Nanobody recognition of an aspartate-bearing strand and a leucine-lined helix on a bacterial pterin dehydratase

The most distinctive residue of the site was an aspartate on a strand of the target, approached by several side chains and backbone groups of the binder at once. The target was a putative pterin-4-alpha-carbinolamine dehydratase from Neptunomonas, and the binder was a nanobody, a single antibody domain that reaches its target mainly through three loops, CDR1 to CDR3. Both chains are numbered sequentially from the first residue shown, not by an antibody scheme.

Target sequence: MSLEQKTCEACRADAPRVEGDALLHYLEQVSQWTLIDESTEAKISRVYTFADFATAWSFVDKVAALAEAEDHHPKLILEWGKVEVCWWTHKITGLHQNDFICAAKTDRIFAQSTDTES
Starting nanobody: QVKLQESGGGLVQPGESLTLSCAVSVRLDRRNLLGWYRQAPGKQREMVASILYSGRAYYLDSVKGRFTVSRDNTKNTVKLQMNSLKPEDTAIYYCNAFILEGGRNHFYWGQGTQVTVSS

Co-folded model of the target and the binder:
Amino acid sequence: MSLEQKTCEACRADAPRVEGDALLHYLEQVSQWTLIDESTEAKISRVYTFADFATAWSFVDKVAALAEAEDHHPKLILEWGKVEVCWWTHKITGLHQNDFICAAKTDRIFAQSTDTES
Amino acid sequence: QVKLQESGGGLVQPGESLTLSCAVSVRLDRRNLLGWYRQAPGKQREMVASILYSGRAYYLDSVKGRFTVSRDNTKNTVKLQMNSLKPEDTAIYYCNAFILEGGRNHFYWGQGTQVTVSS
């Protein structure tokens, strides 16, 4: 089962972080996402580009809907023609399988938006 | 092209120490995940340690407390300090790097360096 076909699960505060070999394995599956290692936590991030603010806004709306459906929420930065999406799990101050599931689904949303019409 | 070159392997007695070093041919930054794998004859390759830019590290359970991974982001090197070596640590040790190029992440390997712990 590919990441985008999975559903996010509730994360306990004592859940182990995705680290080591598992981290590499997941990053290969979401290869356009950038690992961001900050002193207090690790995140994954991708910047998507669009023709204008309205199309970027429409994308944000779809990612927000995904976040509500999965009960897992990202940081979203909306600018003219750009959206940065950051996934991480606050409870464990790092990365959980859910972050990679949601990253893969975010990529799917973007791919569908570029396949429709200009 | 990204190149990784290991050094520091050799033959040692149980309880002794070795330091492995790996030179990476490109500038290291916050997006790179670096580490060490090992492979003993007839066994599958296993991750020994990995390290993030911040210094946050992961270790295989069997080497925790004995091995320390470190990285020098200005010299583009990653090191593995191996203390209290045991015969079961005998393997070829490979440096590895996860590096973003052309908008995609790529996984690179060194050629390996032999570590032998005599009985």
């Amino acid at each position: 089962m590919s990441l985008e076909q999975k559903t996010c699960e509730a994360c306990r505060a004592d859940a182990p972080r995705v680290e080591g070999d598992a981290l590499l394995h997941y990053l290969e599956q979401v290869s356009q996402w950038t690992l961001i290692d900050e002193s207090t936590e690790a995140k994954i991030s991708r910047v998507y580009t669009f023709a204008d603010f309205a199309t970027a806004w429409s994308f944000v709306d779809k990612v927000a809907a995904l976040a509500e459906a999965e009960d897992h929420h990202p940081k979203l930065i909306l600018e003219w023609g750009k959206v940065e999406v950051c996934w991480w799990t606050h409870k464990i101050t790092g990365l959980h399988q859910n972050d990679f599931i949601c990253a893969a689904k975010t990529d799917r949303i973007f791919a569908q938006s570029t396949d429709t019409e200009s | 092209q990204v190149k990784l070159q290991e050094s520091g392997g050799g033959l040692v007695q149980p309880g002794e120490s070795l330091t492995l070093s790996c030179a990476v041919s490109v500038r290291l930054d916050r997006r790179n995940l670096l580490g060490w794998y090992r492979q003993a004859p007839g066994k599958q390759r296993e991750m020994v340690a990995s390290i993030l830019y911040s210094g946050r590290a992961y270790y295989l359970d069997s080497v925790k407390g004995r091995f320390t991974v470190s990285r020098d982001n200005t010299k583009n090197t990653v090191k593995l300090q191996m203390n209290s070596l045991k015969p079961e640590d005998t393997a070829i040790y490979y440096c590895n790097a996860f590096i973003l190029e052309g908008g995609r992440n790529h996984f690179y390997w060194g050629q390996g360096t032999q570590v032998t712990v005599s009985s």

The aspartate was D37 of the target. In the starting model the binder's R56 formed a salt bridge with it, Y53 and S54 reached it with backbone hydrogen bonds, and L52 packed against it. Beside this polar patch lay a greasy one, the target's helical L23, L24 and L27, faced by the binder's L33, F98 and F107. A target loop, S31 to W33, met the binder's R104 and N105. All structures and all effects on binding described here were computed, and none has been tested by experiment.

The first step was R56→L, in CDR2. With this mutation introduced into the binder, binding to the target was predicted to weaken. R56 had paired with the target's D37 and hydrogen-bonded through its side chain to the backbone of E38 and S39. The variant could not be placed reliably, so its own contacts are unknown, but leucine has neither the charge nor the polar groups for those bonds, which probably contributed. R56 was kept.

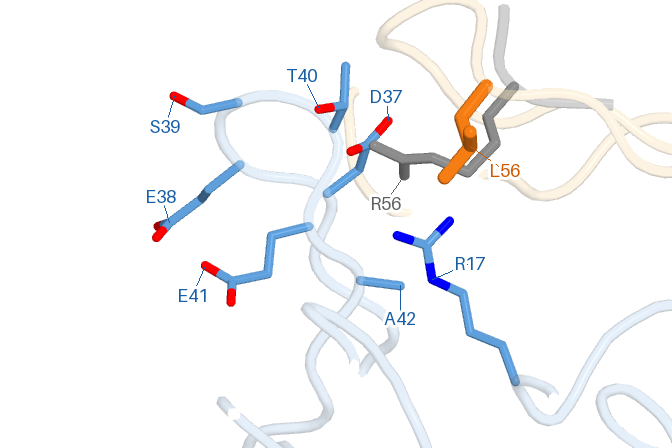
Close-up of R56→L, with the old side chain in gray, the new one in orange and target residues including D37, E38 and S39 in blue. Only one of the repeated predictions is pictured each time, with dashes for its possible hydrogen bonds; the description keeps to bonds found in a majority of the models.

The next step paired L52→R in CDR2 with R104→T in CDR3. As a result of the two mutations, affinity toward the target was predicted to be lost. L52 had packed on the target's D37, while R104 had hydrogen-bonded to S31 and packed on Q32. No dependable arrangement emerged for the variant. Threonine is shorter than arginine and uncharged, which may have cost the loop contacts, but the two changes cannot be separated. Neither was retained.

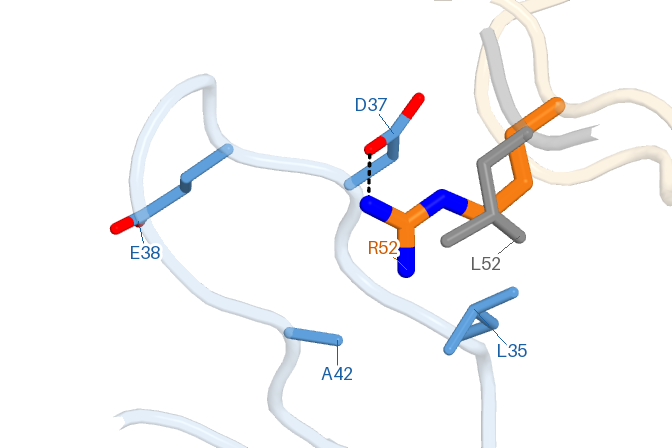
Close-up of L52→R beside the target's L35, D37, E38 and A42.

R31→P in CDR1 was then combined with Y53→F in CDR2. For this variant, the predicted strength of binding shrank greatly. R31 had packed on the target's T34, and Y53 had hydrogen-bonded to D37 through its backbone, a group phenylalanine also has. The model gave no trustworthy position for the variant. Proline restricts the backbone and may have disturbed CDR1, though the pair leaves the blame undivided. The running best remained the starting design.

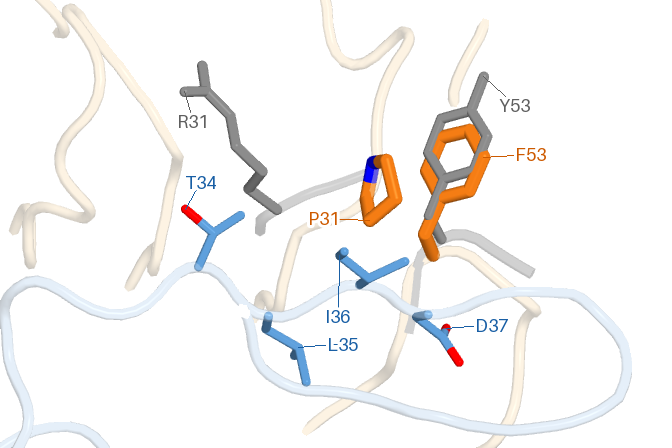
Close-up of R31→P and Y53→F near the target's T34, L35, I36 and D37.

F107→L, in CDR3, was predicted to yield a tighter binder of the target. Both the old and the new side chain packed on the target's L24. Elsewhere, R104 gained packing on the target's S31 and M47 lost its packing on L24. These small shifts do not fully explain the gain; a smaller, aliphatic side chain may simply have suited the leucine surface better. L107 was carried forward in the new running best.

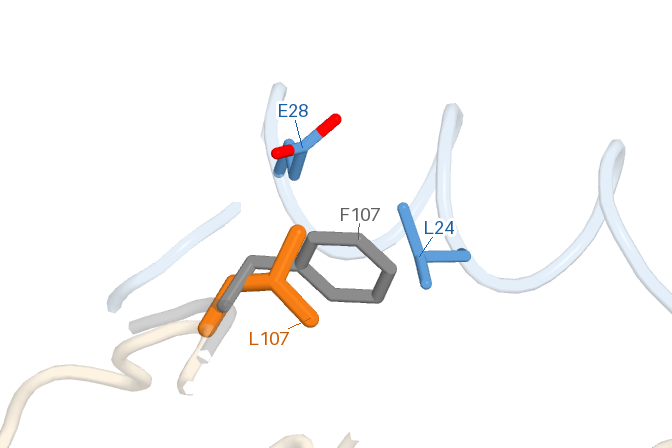
Close-up of F107→L against the target's L24 and E28.

S54→T, in CDR2, followed. With this mutation introduced, binding was predicted to stay about the same. Threonine kept both hydrogen bonds to the target's D37, one from the backbone and one from the side chain, and its extra methyl group packed on D37 and E38. R104 also gained a hydrogen bond to the target's Q32. Retention of the hydroxyl probably explains why the change was tolerated, but it brought no clear advantage and was not adopted.

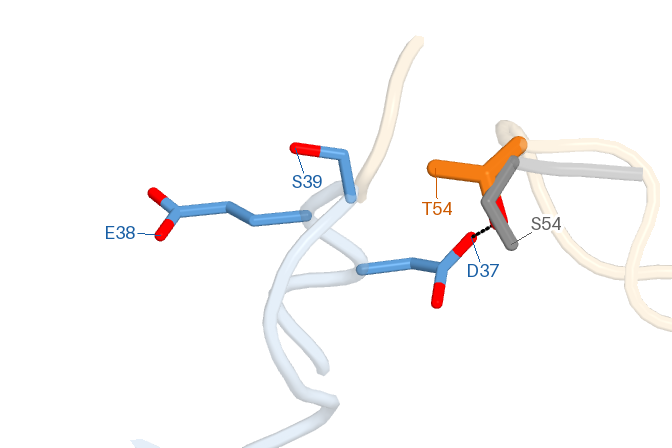
Close-up of S54→T at the target's D37, E38 and S39.

At the neighboring CDR2 position, the mutation was L52→F. As a result, affinity toward the target was predicted to be neither gained nor lost. Where leucine had packed only on the target's D37, phenylalanine also reached L23, L35 and A42. Meanwhile the binder's R30 lost a backbone-to-backbone hydrogen bond with D37, and R104 lost its packing on S31. The wider hydrophobic contact may have been offset by these losses. L52 stayed in the running best.

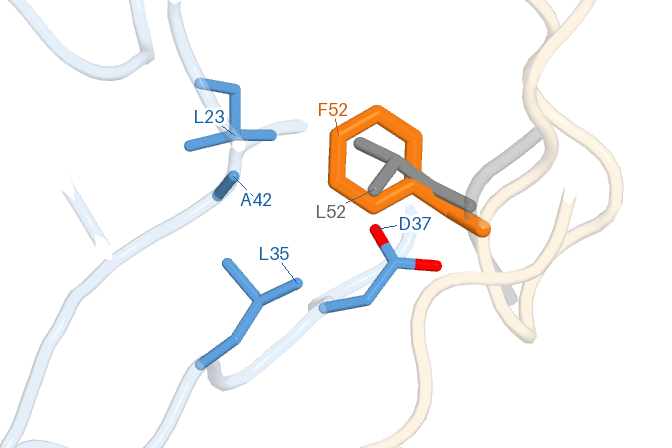
Close-up of L52→F among the target's L23, L35, D37 and A42.

Y53→R in CDR2 was next joined to N105→I in CDR3. For this variant, the predicted strength of binding shrank greatly. Y53 had packed on the target's D37 and hydrogen-bonded to it through its backbone. N105 had bonded to S31 backbone to backbone, while its side chain reached the backbone of S31 and W33. The variant's placement was too uncertain to interpret. Isoleucine cannot make such side-chain hydrogen bonds, a likely handicap, but the share due to each mutation is unknown. Both were dropped.

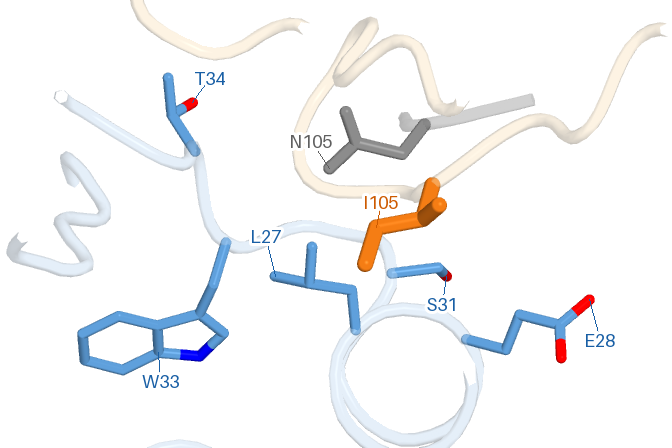
Close-up of N105→I, with the variant laid onto the earlier design's pose, near the target's L27, S31 and W33.

F98→I, in CDR3, was predicted to yield a much tighter binder of the target. Phenylalanine had packed on the target's L27 and E28, whereas isoleucine made only slight contact with L24 and E28. Around it, the binder's L33 gained packing on L27, the side chain of N105 gained a hydrogen bond to the backbone of L27, and R104 gained one to Q32 while losing its packing on S31. The smaller side chain may have let its neighbors settle closer. I98 joined L107 in the new running best.

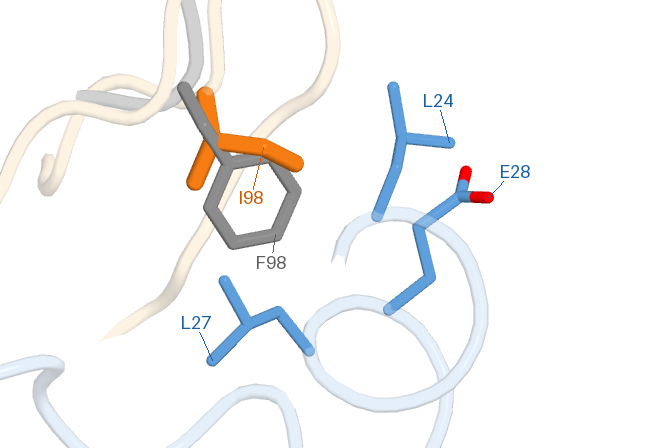
Close-up of F98→I beside the target's L24, L27 and E28.

L107→Y returned to a CDR3 position already altered. If it was introduced into the binder, binding to the target was predicted to weaken greatly. Tyrosine still packed on the target's L24 and E28, and its side chain added hydrogen bonds to their backbone. Yet L33 lost its packing on L27, N105 its bond to the L27 backbone, and R104 its bond to Q32. The larger aromatic ring may have displaced these neighbors at a cost its new bonds did not repay. L107 was kept.

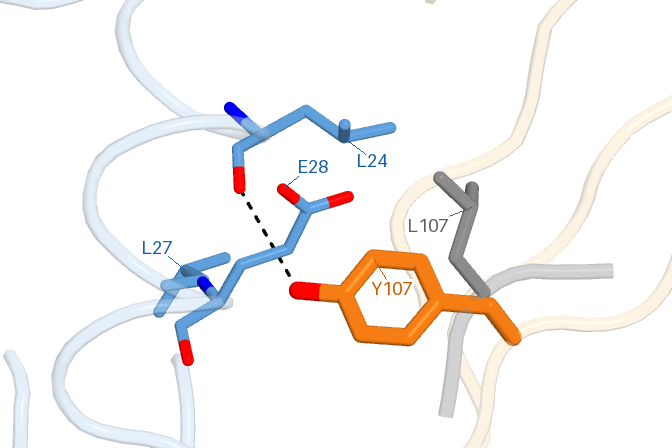
Close-up of L107→Y at the target's L24, L27 and E28.

In the same loop, G103→Q was combined with R104→N. As a result of the pair, affinity toward the target was predicted to be neither gained nor lost. Q103, like G103, made only marginal contact with the target's S31 and Q32. N104 kept the hydrogen bond to S31 but lost the bond to Q32 and the packing there, and N105 no longer bonded to the L27 backbone. The contacts alone do not show why these losses went unpunished. The running best was unchanged.

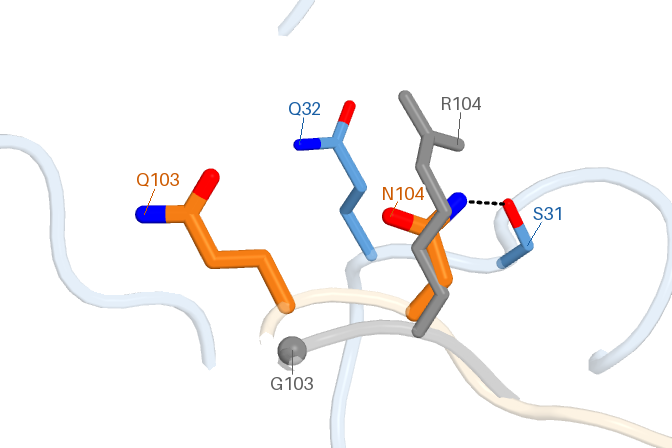
Close-up of R104→N and G103→Q facing the target's S31 and Q32.

L33→R placed a charged side chain in CDR1. For this variant, the predicted strength of binding shrank greatly. L33 had packed on the target's L23, L24 and L27. No credible pose was obtained for the arginine variant, so its replacement contacts cannot be described. A charge is poorly matched to a cluster of leucines, which plausibly accounts for the loss. L33 remained.

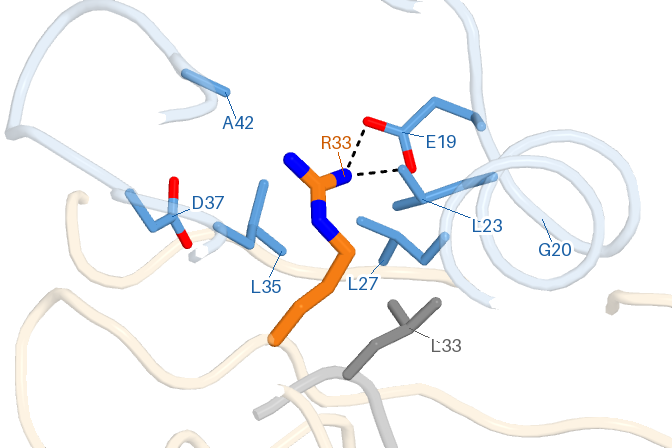
Close-up of L33→R in the region of the target's L23, L27, L35 and D37.

L33→K was then introduced together with N105→T in CDR3. The pair was predicted to yield a much looser binder of the target. It replaced both the leucine packed on L23, L24 and L27 and the asparagine whose side chain bonded to the backbone of the target's L27, S31 and W33. Again the modeled placement was unreliable. Lysine's charge is a plausible problem beside the leucines, but the effect of threonine was not isolated. Neither mutation was carried forward.

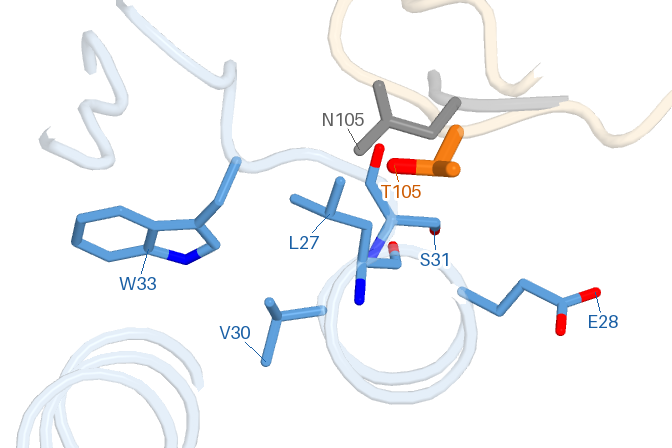
Close-up of N105→T, with the variant laid onto the earlier design's pose, near the target's L27, S31 and W33.

The following step joined S50→P in CDR2 to I98→Y in CDR3. With both introduced, binding was predicted to weaken greatly. S50 had only grazed the target's G20, whereas P50 packed on L24. Y98 left the vicinity of L24 and E28 for slight contact with S31, W33 and T34, and the whole binder sat differently on the target. The bulk of tyrosine may have favored this shift, but proline could equally have contributed. The running best kept S50 and I98.

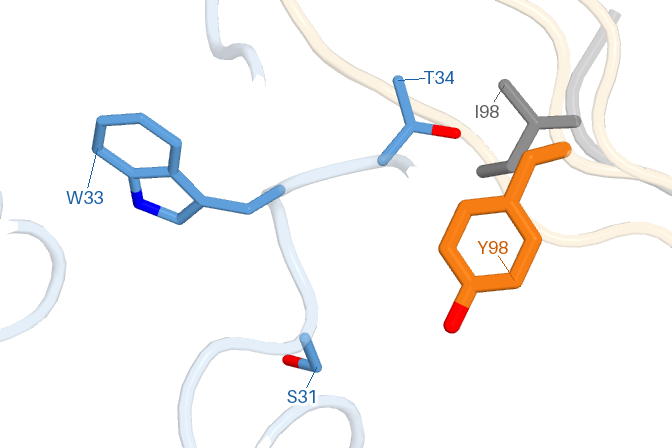
Close-up of I98→Y, with the old binder laid onto the new pose, near the target's S31, W33 and T34.

L33→Q put a polar but uncharged side chain in CDR1. As a result, affinity toward the target was predicted to be lost. Glutamine packed on the target's G20 and its side chain hydrogen-bonded to the G20 backbone, but the packing on L23, L24 and L27 disappeared. N105 also lost its bond to the L27 backbone and its packing on S31. One polar bond probably could not replace the hydrophobic contact. L33 was retained.

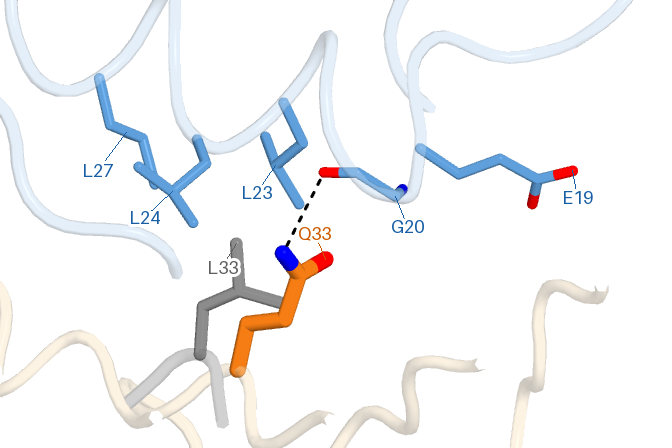
Close-up of L33→Q beside the target's G20, L23, L24 and L27.

R31→F in CDR1 was paired with R104→K in CDR3. For this variant, the predicted strength of binding shrank. F31 kept the packing on the target's T34 and added I36. K104 still packed on Q32, but the hydrogen bonds from R104 to S31 and Q32 were gone. Their loss may have outweighed the added packing, although the mutations were not tested apart. Both arginines stayed.

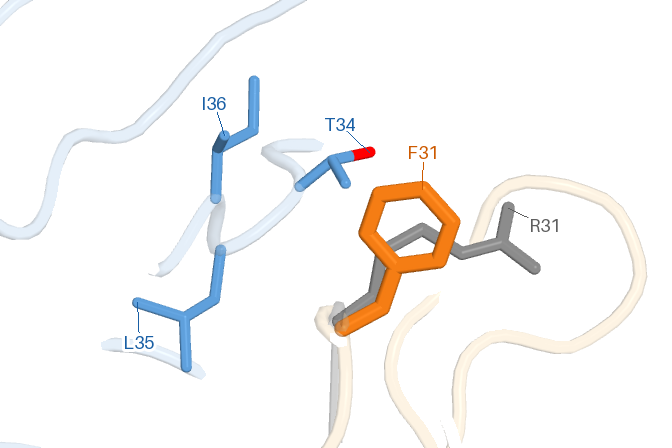
Close-up of R31→F near the target's T34, L35 and I36.

R30→K in CDR1 and L100→F in CDR3 came together. The pair was predicted to yield a tighter binder of the target. R30 had lightly touched L35 through E38; K30 packed on I36 and D37 and bonded to D37 backbone to backbone. L100 had scarcely met T34, whereas F100 packed on the target's Q32, W33 and T34. R104 lost its bond to Q32. The broader packing of the aromatic ring may have helped, but the gain belongs to the pair. Both mutations entered the new running best.

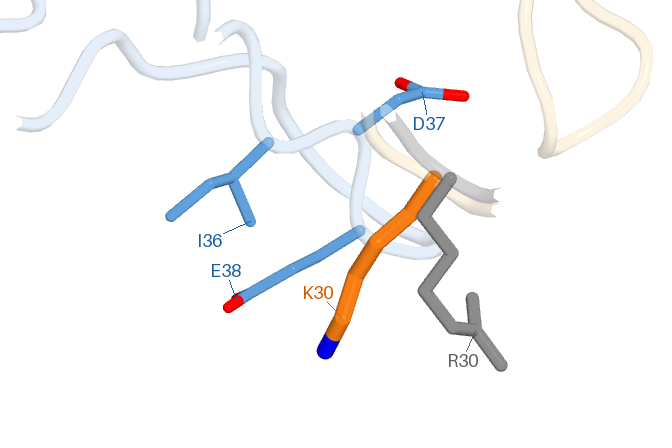
Close-up of R30→K beside the target's I36, D37 and E38.

L52→Y revisited CDR2. With this mutation introduced, binding to the target was predicted to weaken. Tyrosine hydrogen-bonded to the target's E19 and packed on E19, L23, L35 and D37, while R56 gained a salt bridge with E19. However, L33 exchanged its packing on L24 and L27 for L35, and M47 lost its packing on D21. The new polar contacts probably did not compensate for the disturbed leucine packing. L52 was kept.

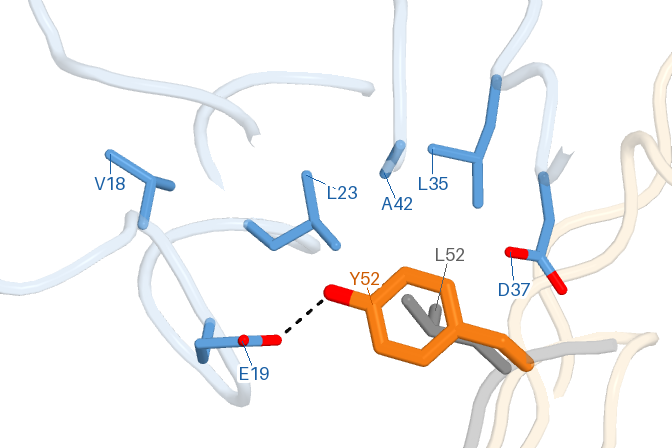
Close-up of L52→Y among the target's E19, L23, L35 and D37.

L33→Y in CDR1 was combined with S50→Q in CDR2. As a result of the two mutations, affinity toward the target was predicted to be lost. Y33 retained packing on L23 and L24 but not L27, and both new side chains hydrogen-bonded to the backbone of the target's G20. L52 gained packing on L23 and I98 on L27, while M47 lost D21 and Y53 lost its packing on D37. The added polarity may have suited this greasy patch poorly, though neither mutation was isolated. The running best stood.

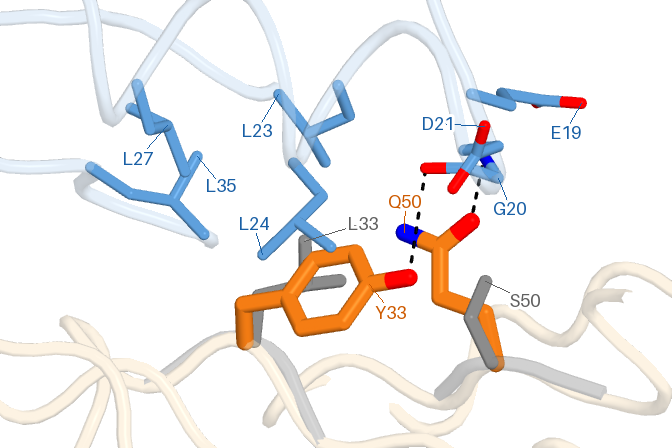
Close-up of L33→Y and S50→Q around the target's G20, L23, L24 and L27.

K30→N, in CDR1, altered the lysine now present in the running best. For this variant, the predicted strength of binding persisted. N30 kept the backbone-to-backbone hydrogen bond with the target's D37 and added one from its side chain to the D37 backbone, but lost the packing on I36 and D37. The new bond may have balanced the lost packing. K30 was retained.

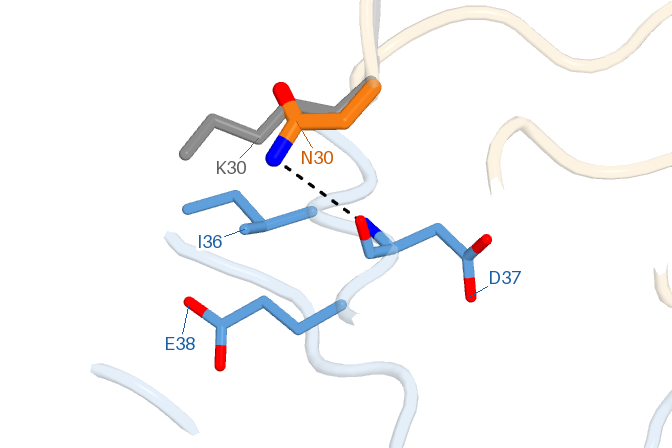
Close-up of K30→N near the target's I36, D37 and E38.

The overall best was therefore the design carrying F107→L, F98→I, R30→K and L100→F, with binding predicted to be far stronger than that of the starting nanobody.

Best nanobody: QVKLQESGGGLVQPGESLTLSCAVSVRLDKRNLLGWYRQAPGKQREMVASILYSGRAYYLDSVKGRFTVSRDNTKNTVKLQMNSLKPEDTAIYYCNAIIFEGGRNHLYWGQGTQVTVSS

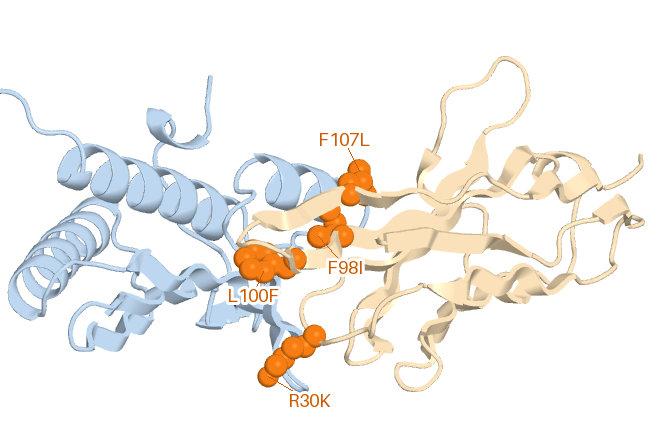
The whole complex, with the target in pale blue, the binder in pale orange and the side chains that differ from the start as orange spheres.

Taken together, the predictions favored a binder that meets the target's two patches with different chemistry. Against L23, L24 and L27 they favored leucine at position 33: arginine and glutamine each weakened predicted binding alone, and lysine and tyrosine did so in pairs. Leucine was also preferred at 107 over phenylalanine and tyrosine, and isoleucine over phenylalanine at 98; tyrosine at 98 failed only alongside S50→P. At D37, the predictions favored keeping the positive, hydrogen-bonding R56 and a small hydroxyl side chain at 54, where serine and threonine served equally. Position 52 accepted leucine or phenylalanine but not tyrosine, and arginine there was tried only in a losing pair. Position 30 tolerated lysine or asparagine. Along the S31 to W33 loop, N105 appeared worth preserving, and a side chain at 104 able to hydrogen-bond to S31 seemed useful, though both inferences rest on paired mutations. Phenylalanine at 100 was promising with the same reservation. The main things to avoid were charge or added polarity facing the leucines, and bulky aromatic rings at 107.